Side-chain edits in a minibinder against a Streptomyces DUF2690 protein

The starting design is a 65-residue minibinder, modelled with its fourth strand and the flanking loops lying against a DUF2690 domain-containing protein from Streptomyces.

Target sequence: MAVHRLPRLLAGTLAVLALGVTAPAEASTQAAAAPACKGASCNGKNPNTTGCDKDAVTPAGAVARSAGGGPAVQMRYSKKCNAVWARFESAANSSWRGKLEIKNGKPYVFHASPNYPAYTKMVNAGLATRPCVEHYDGAGGSWACTEKWY

Starting design: MIVSKRRYPAKLKNGEKVIAEAHYDKNGKVLNLIMYDKEDNNFEVQDKSEVVEVASETVKKYLGM

A model of the two together, with the target as the first chain:
Amino acid sequence: MAVHRLPRLLAGTLAVLALGVTAPAEASTQAAAAPACKGASCNGKNPNTTGCDKDAVTPAGAVARSAGGGPAVQMRYSKKCNAVWARFESAANSSWRGKLEIKNGKPYVFHASPNYPAYTKMVNAGLATRPCVEHYDGAGGSWACTEKWY
Amino acid sequence: MIVSKRRYPAKLKNGEKVIAEAHYDKNGKVLNLIMYDKEDNNFEVQDKSEVVEVASETVKKYLGM
Repeated sequence: MAVHRLPRLLAGTLAVLALGVTAPAEASTQAAAAPACKGASCNGKNPNTTGCDKDAVTPAGAVARSAGGGPAVQMRYSKKCNAVWARFESAANSSWRGKLEIKNGKPYVFHASPNYPAYTKMVNAGLATRPCVEHYDGAGGSWACTEKWY
Repeated sequence: MIVSKRRYPAKLKNGEKVIAEAHYDKNGKVLNLIMYDKEDNNFEVQDKSEVVEVASETVKKYLGM
């Protein structure tokens, strides 16, 4: 009489099914939901690539324009991201420049673009900030800022 | 007064590759330096030490390199 059963039945091989770690299905849903940043974690990040610009508004009065006319610079605010940045309302000659002035901080200074409304990186909305604009011919010093800090 | 603008490859201290746009007066003096990143964002250089490479000898002098 020959013993012909496989004593293992490859049961250890079937126990390899315990190695079937197939729980990463939930990982694919995480990529769609999270905001890229909030508050201070937005500092220096692009409002476009983070998606913070999607809920952006311009607070009442947060628009700077030179007394002689020209393009305006608005301060943008994302409630979702708790972040602010400055943006030209329109394309304009690159000799126009703007800034997001940060109270007790270094401003973000940026230039207009003839091809698109240029904008700055973000800062934490908890900081006091305001938009400014000037026509820059190499000398500077004629900034038009909002009176209000936001 | 700005009379010409030129662009050069550059690199920031953090390793980011950017395009530097230098603004010149009539005597060839650099008046301003604007960096354009790969996302079309720009900033005017406020801290010259943030730039570690630029493909222009004139702009290197402006940066104190």

All structures and outcomes here are computed rather than measured, with each effect judged by comparing predicted interfaces.

The binder's Asn42, Glu44 and Gln46 run along the target strand from Val109 to His111, and Glu44 also reaches target Arg97. Binder Asp37, Glu39, Asp40 and Asn41 meet a mostly loop surface formed by target Asn46, Thr49, Tyr116, Tyr119 and Lys121. Elsewhere, binder Ile2, Lys5, Asn32 and Ile34 lie against target Ser94, His111, Tyr136 and Asp137. Each variant is compared with the template, meaning the best design so far, which at first is the starting design.

Variant 1. The edit is glutamate 44 to aspartate, in the binder loop after strand 4. Glu44 forms a salt bridge with target Arg97, a backbone-to-backbone hydrogen bond with Val109 and a hydrogen bond with His111, and it rests against both Val109 and His111. With this edit, the predicted association with the target seems to deteriorate. Asp44 keeps the polar contacts but no longer packs against His111. Being one methylene shorter, it probably supplies the charge while fitting the surface less well.

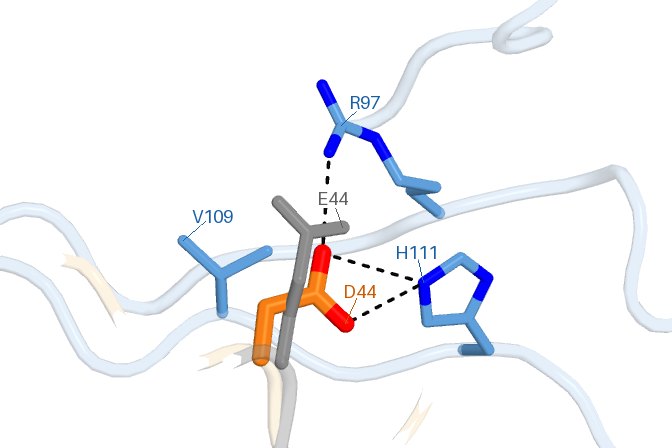
Glutamate 44 to aspartate, with the old side chain gray, the new one orange, and target Arg97, Val109 and His111 blue. Dashes in these pictures mark polar contacts in a single prediction; the discussion ignores those that don't recur across predictions.

Variant 2. Asparagine 42 to phenylalanine changes a strand 4 residue that lies against target Phe110 and hydrogen bonds to the backbone of His111. Once the edit is made, the binder is predicted to hold the target far more loosely, and it cannot be placed reliably. The ring cannot make the amide's hydrogen bond and may be too bulky for the space.

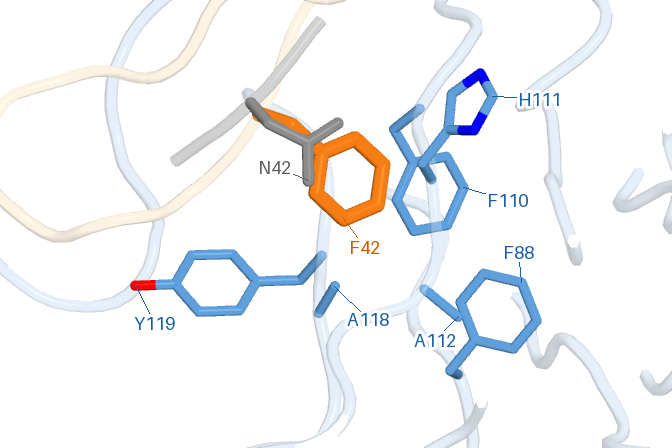
Asparagine 42 to phenylalanine, laid onto the template's pose near target Phe110, His111 and Tyr119.

Variant 3. Glutamate 44 to alanine trims the side chain that meets target Arg97, Val109 and His111 to a methyl group. In this binder, the edit sharply reduces predicted binding. No dependable arrangement of the complex emerges, plausibly because the salt bridge, the side-chain hydrogen bonding and most of the packing disappear together.

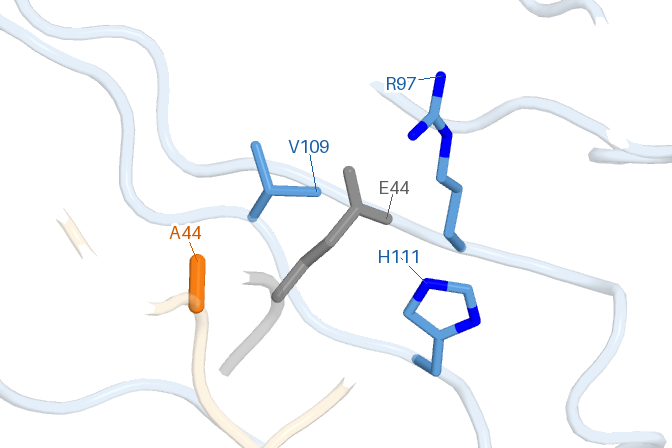
Glutamate 44 to alanine, laid onto the template's pose beside target Arg97, Val109 and His111.

Variant 4. Glutamate 44 to methionine replaces the partner of target Arg97 and His111 with an uncharged side chain of similar reach. With this edit, the modelled association deteriorates greatly, and the binder's position becomes uncertain. Taken with aspartate and alanine, this suggests that the site needs both length and a carboxylate.

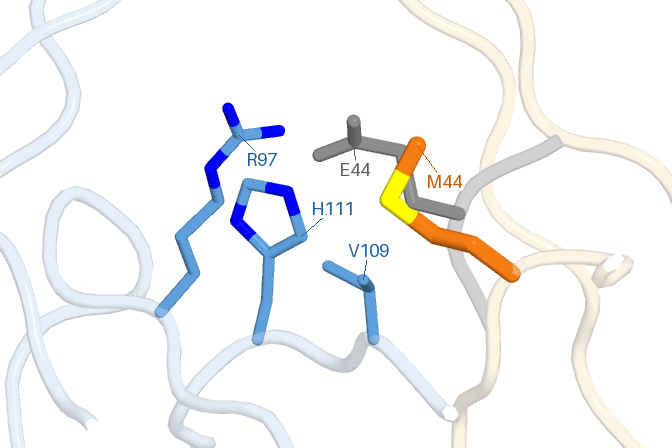
Glutamate 44 to methionine, with target Arg97, Val109 and His111.

Variant 5. Glutamate 39 to arginine reverses the charge of a binder loop residue that hydrogen bonds to target Asn46 and leans on Thr49. Once arginine is in place, the binder is expected to bind much more loosely. There is no trustworthy structure to inspect, so the cause could be the positive charge, the extra length or both.

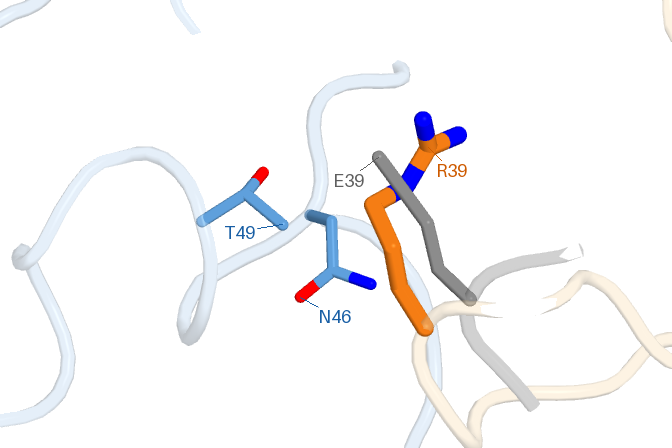
Glutamate 39 to arginine, with target Asn46 and Thr49.

Variant 6. Asparagine 32 to glutamate alters a strand 3 residue that sits against target Tyr136. The edit greatly reduces computed binding and leaves the docking unresolved. One possible reason is the cost of drawing a charged group out of water to lie beside an aromatic ring.

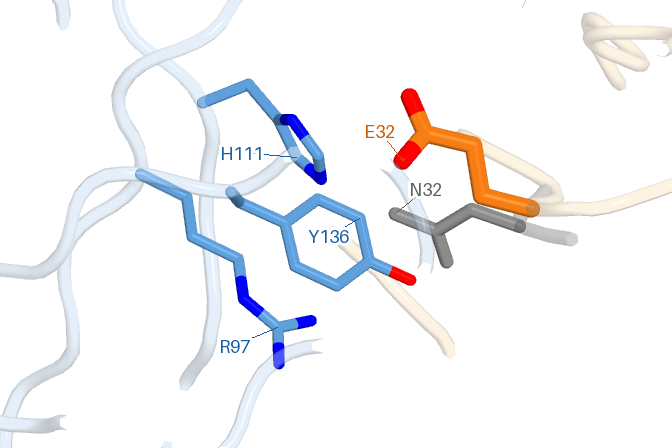
Asparagine 32 to glutamate, with target Arg97, His111 and Tyr136.

Variant 7. Glutamate 39 to aspartate shortens the side chain touching target Asn46 and Thr49 while keeping its charge. With this edit, the predicted association seems to improve, and the variant becomes the template. Asp39 only grazes those residues, and binder Asn41 stops packing against target Tyr119, so the contacts do not explain the gain. A short acidic residue may simply suit this loop better than glutamate or arginine.

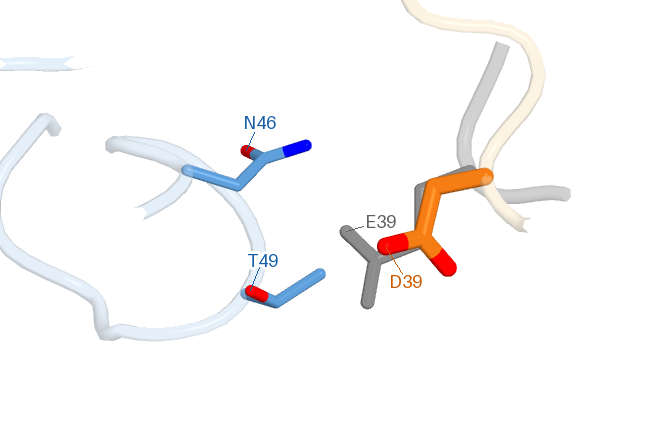
Glutamate 39 to aspartate, with target Asn46 and Thr49.

Variant 8. Glutamate 44 to methionine is now made in the Asp39 template, where Glu44 still engages target Arg97, Val109 and His111. Once methionine is introduced, the binder is predicted to bind far more loosely, with no well-defined placement. The change at position 39 evidently does not make up for the missing carboxylate.

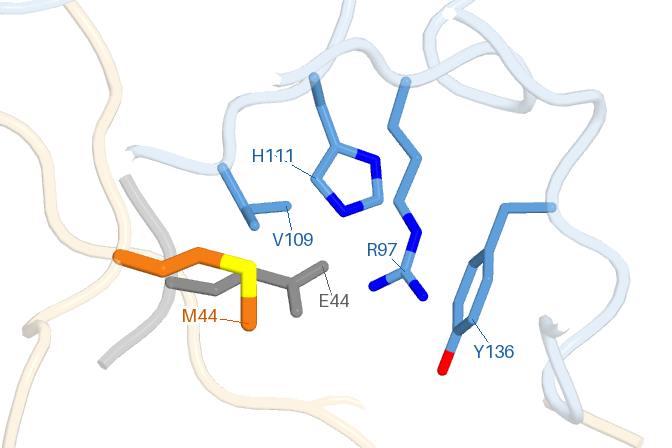
Glutamate 44 to methionine, with target Arg97, Val109, His111 and Tyr136.

Variant 9. Asparagine 41 to isoleucine changes a strand 4 residue that hydrogen bonds to the backbone of target Tyr119 and touches Lys121. In this binder, the edit boosts predicted binding, and it is carried forward. Ile41 gives up the hydrogen bond but nestles among target Asn46, Tyr119, Thr120 and Lys121. Binder Glu16 also gains a salt bridge with target Lys121, and binder Asp39 a hydrogen bond to target Asn46. Isoleucine's branched, nonpolar side chain favors strands and probably fills this patch better, which may help the nearby polar groups settle.

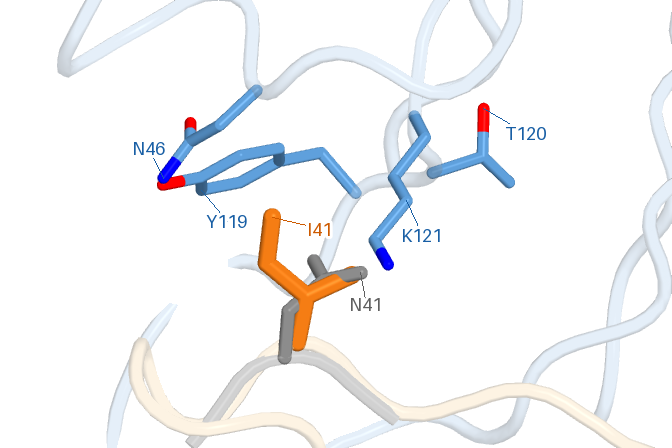
Asparagine 41 to isoleucine, with target Asn46, Tyr119, Thr120 and Lys121.

Variant 10. Isoleucine 2 to tyrosine falls in the binder's amino-terminal loop, where Ile2 by now has no lasting contact with the target. With this edit, the modelled association seems to hold, and the template keeps Ile2. Tyr2 merely brushes target Ser94, apparently too lightly to matter.

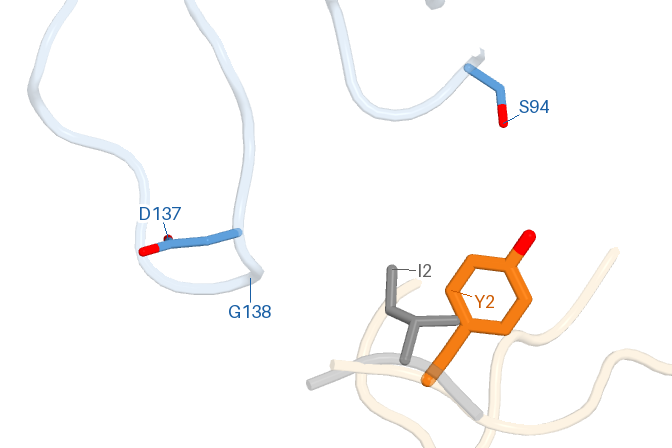
Isoleucine 2 to tyrosine, with target Ser94, Asp137 and Gly138.

Variant 11. Isoleucine 2 to histidine puts a smaller, polar ring at the same unengaged position. Once it is there, the binder is predicted to bind about as before, so the template is unchanged. His2 finds no consistent partner, which suggests that this position contributes little. The template's salt bridge between binder Asp47 and target Lys106 also drops out, without an evident cost.

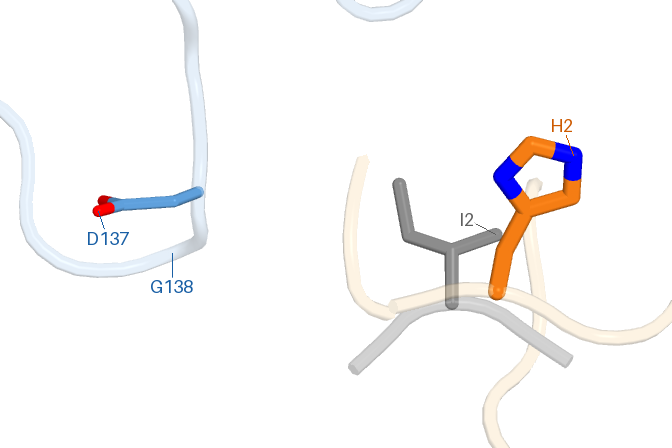
Isoleucine 2 to histidine, with target Asp137 and Gly138.

Variant 12. Leucine 31 to phenylalanine enlarges a strand 3 residue that only skims target Tyr136. The edit does not appreciably alter computed binding and is not kept. Phe31 makes glancing contact with target Tyr136 and Gly138, and is probably too peripheral to bury much of its ring.

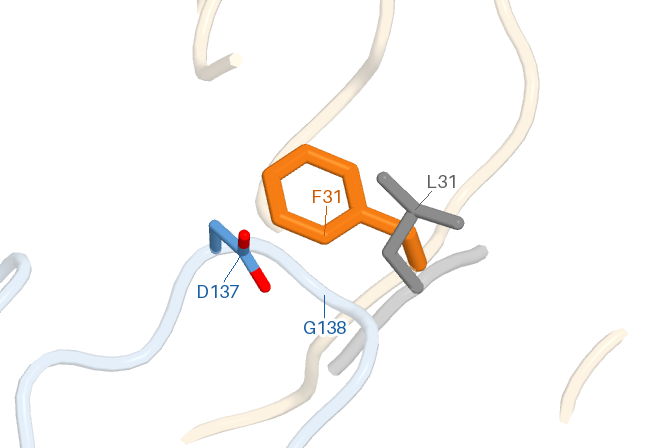
Leucine 31 to phenylalanine, with target Asp137 and Gly138.

Variant 13. Asparagine 32 to isoleucine replaces a residue that, in the current template, hydrogen bonds to target His111 and rests on Tyr136. With this edit, the predicted association improves, and Ile32 joins Asp39 and Ile41 in the template. The hydrogen bond is gone, but Ile32 presses against both rings. They seem to prefer a nonpolar neighbor, which also fits the result with glutamate.

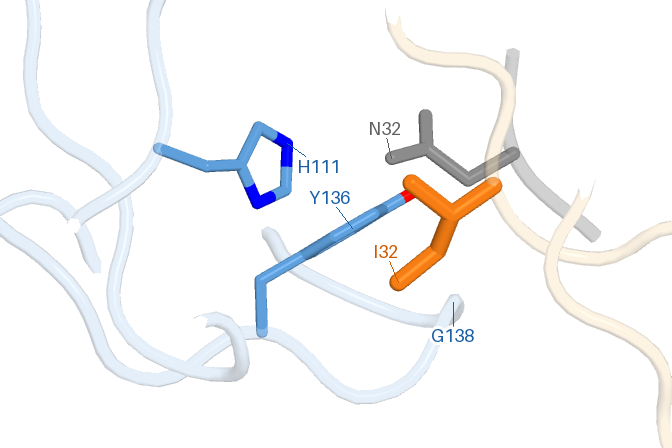
Asparagine 32 to isoleucine, with target His111, Tyr136 and Gly138.

Variant 14. Isoleucine 32 to tyrosine sets an aromatic ring where Ile32 meets target His111 and Tyr136. Once the edit is made, the binder is expected to bind much as before, and Ile32 stays. Tyr32 retains the packing and adds a hydrogen bond to the backbone of target Ser94. However, binder Lys5 loses its own bond to Ser94, and binder Asn42 no longer packs against target His111. The gain and the losses may roughly cancel.

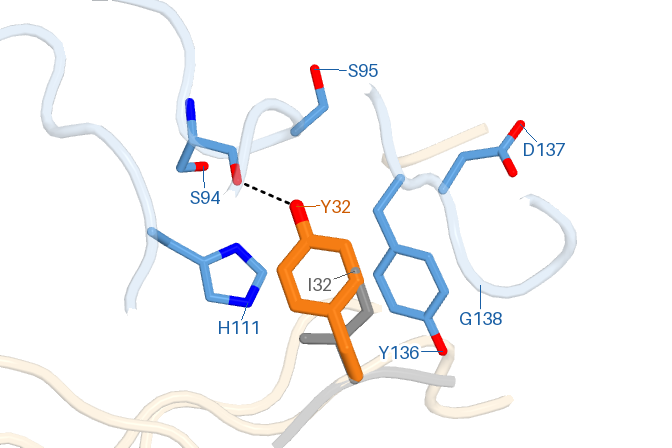
Isoleucine 32 to tyrosine, with target residues including Ser94, His111 and Tyr136.

Variant 15. Glutamate 44 to alanine is made in the template carrying Asp39, Ile41 and Ile32, where Glu44 retains its contacts with target Arg97, Val109 and His111. In this binder, the edit severely reduces predicted binding. Ala44 now lies against target Phe110 and pairs its backbone with that of Tyr119, while binder Lys5 loses its hydrogen bond to target Ser94. This shift suggests that the glutamate helps fix the binder's alignment, a role the added nonpolar packing does not take over.

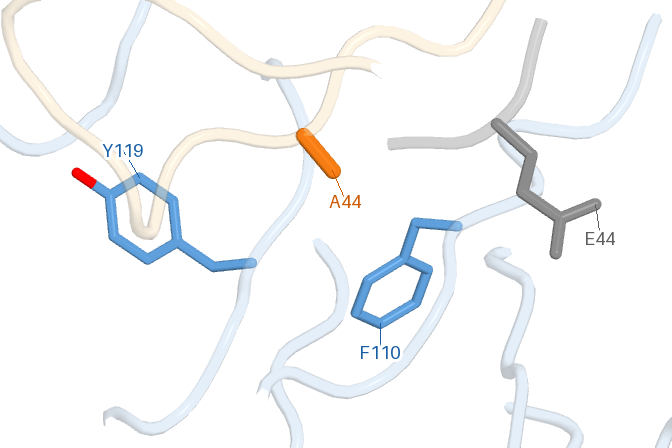
Glutamate 44 to alanine, with the template binder laid onto the new pose beside target Phe110 and Tyr119.

Variant 16. Aspartate 47 to glutamine neutralizes and lengthens the binder loop residue that forms a salt bridge with target Lys106. With this edit, the computed association deteriorates steeply, and no convincing complex is found. Losing the charge pair is a plausible cause. Yet the same bridge vanishes harmlessly in variant 11, so aspartate may also matter for loop shape or longer-range attraction.

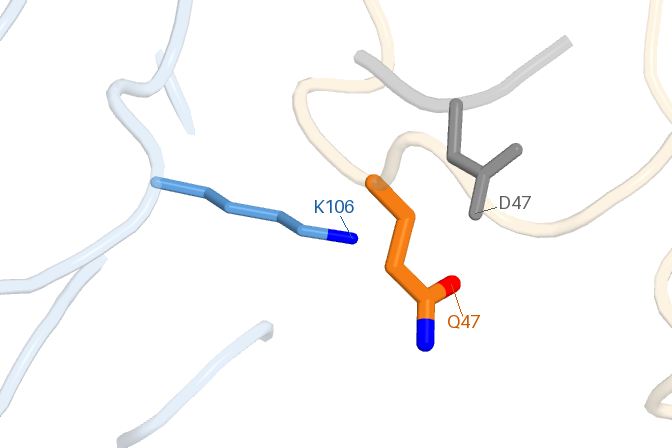
Aspartate 47 to glutamine, laid onto the template's pose beside target Lys106.

Variant 17. Glutamate 16 to tryptophan replaces the strand 2 residue that forms a salt bridge with target Lys121. Once tryptophan is in place, the binder is predicted to bind about as before, and Glu16 is retained. Trp16 lies against the lysine, so packing may stand in for the lost charge pair.

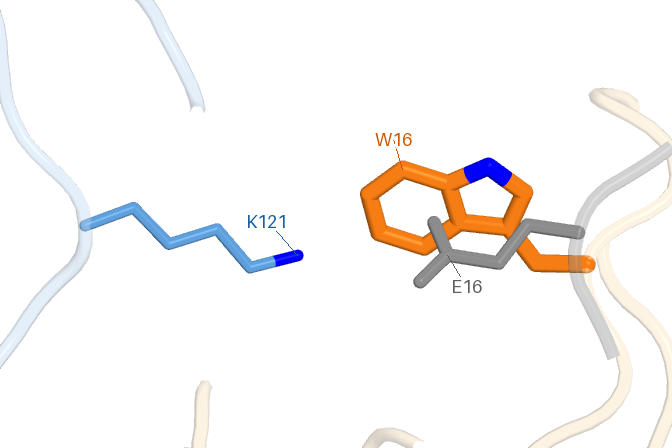
Glutamate 16 to tryptophan, with target Lys121.

The best design overall is variant 13, which combines glutamate 39 to aspartate, asparagine 41 to isoleucine and asparagine 32 to isoleucine. Its predicted binding is far better than that of the starting design, and its interface is modelled with confidence.

Final design: MIVSKRRYPAKLKNGEKVIAEAHYDKNGKVLILIMYDKDDINFEVQDKSEVVEVASETVKKYLGM

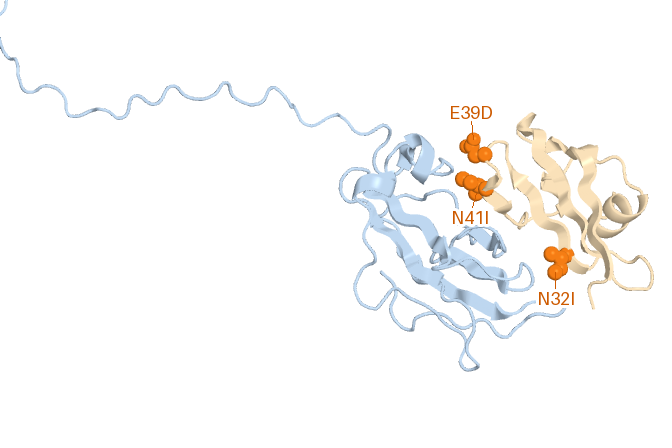
The whole final complex, with the target pale blue, the binder pale orange and the side chains that differ from the start shown as orange spheres.

The predictions favor a binder anchored by glutamate at position 44, with the charge to pair with target Arg97 and the reach to cover Val109 and His111. They also favor keeping binder Asn42 against target Phe110 and the His111 backbone, and binder Asp47 near target Lys106, although each is tested against only one substitute. Nonpolar packing is preferred at position 41, where isoleucine meets target Asn46 and Tyr119 through Lys121, and at position 32, where isoleucine or tyrosine covers target His111 and Tyr136. At position 39, a short acidic side chain does best.

Binder positions 2, 16 and 31 accept the replacements tried without predicted benefit. The changes the predictions argue against are shortening or neutralizing Glu44, a bulky ring at 42, arginine at 39, glutamate at 32 and glutamine at 47.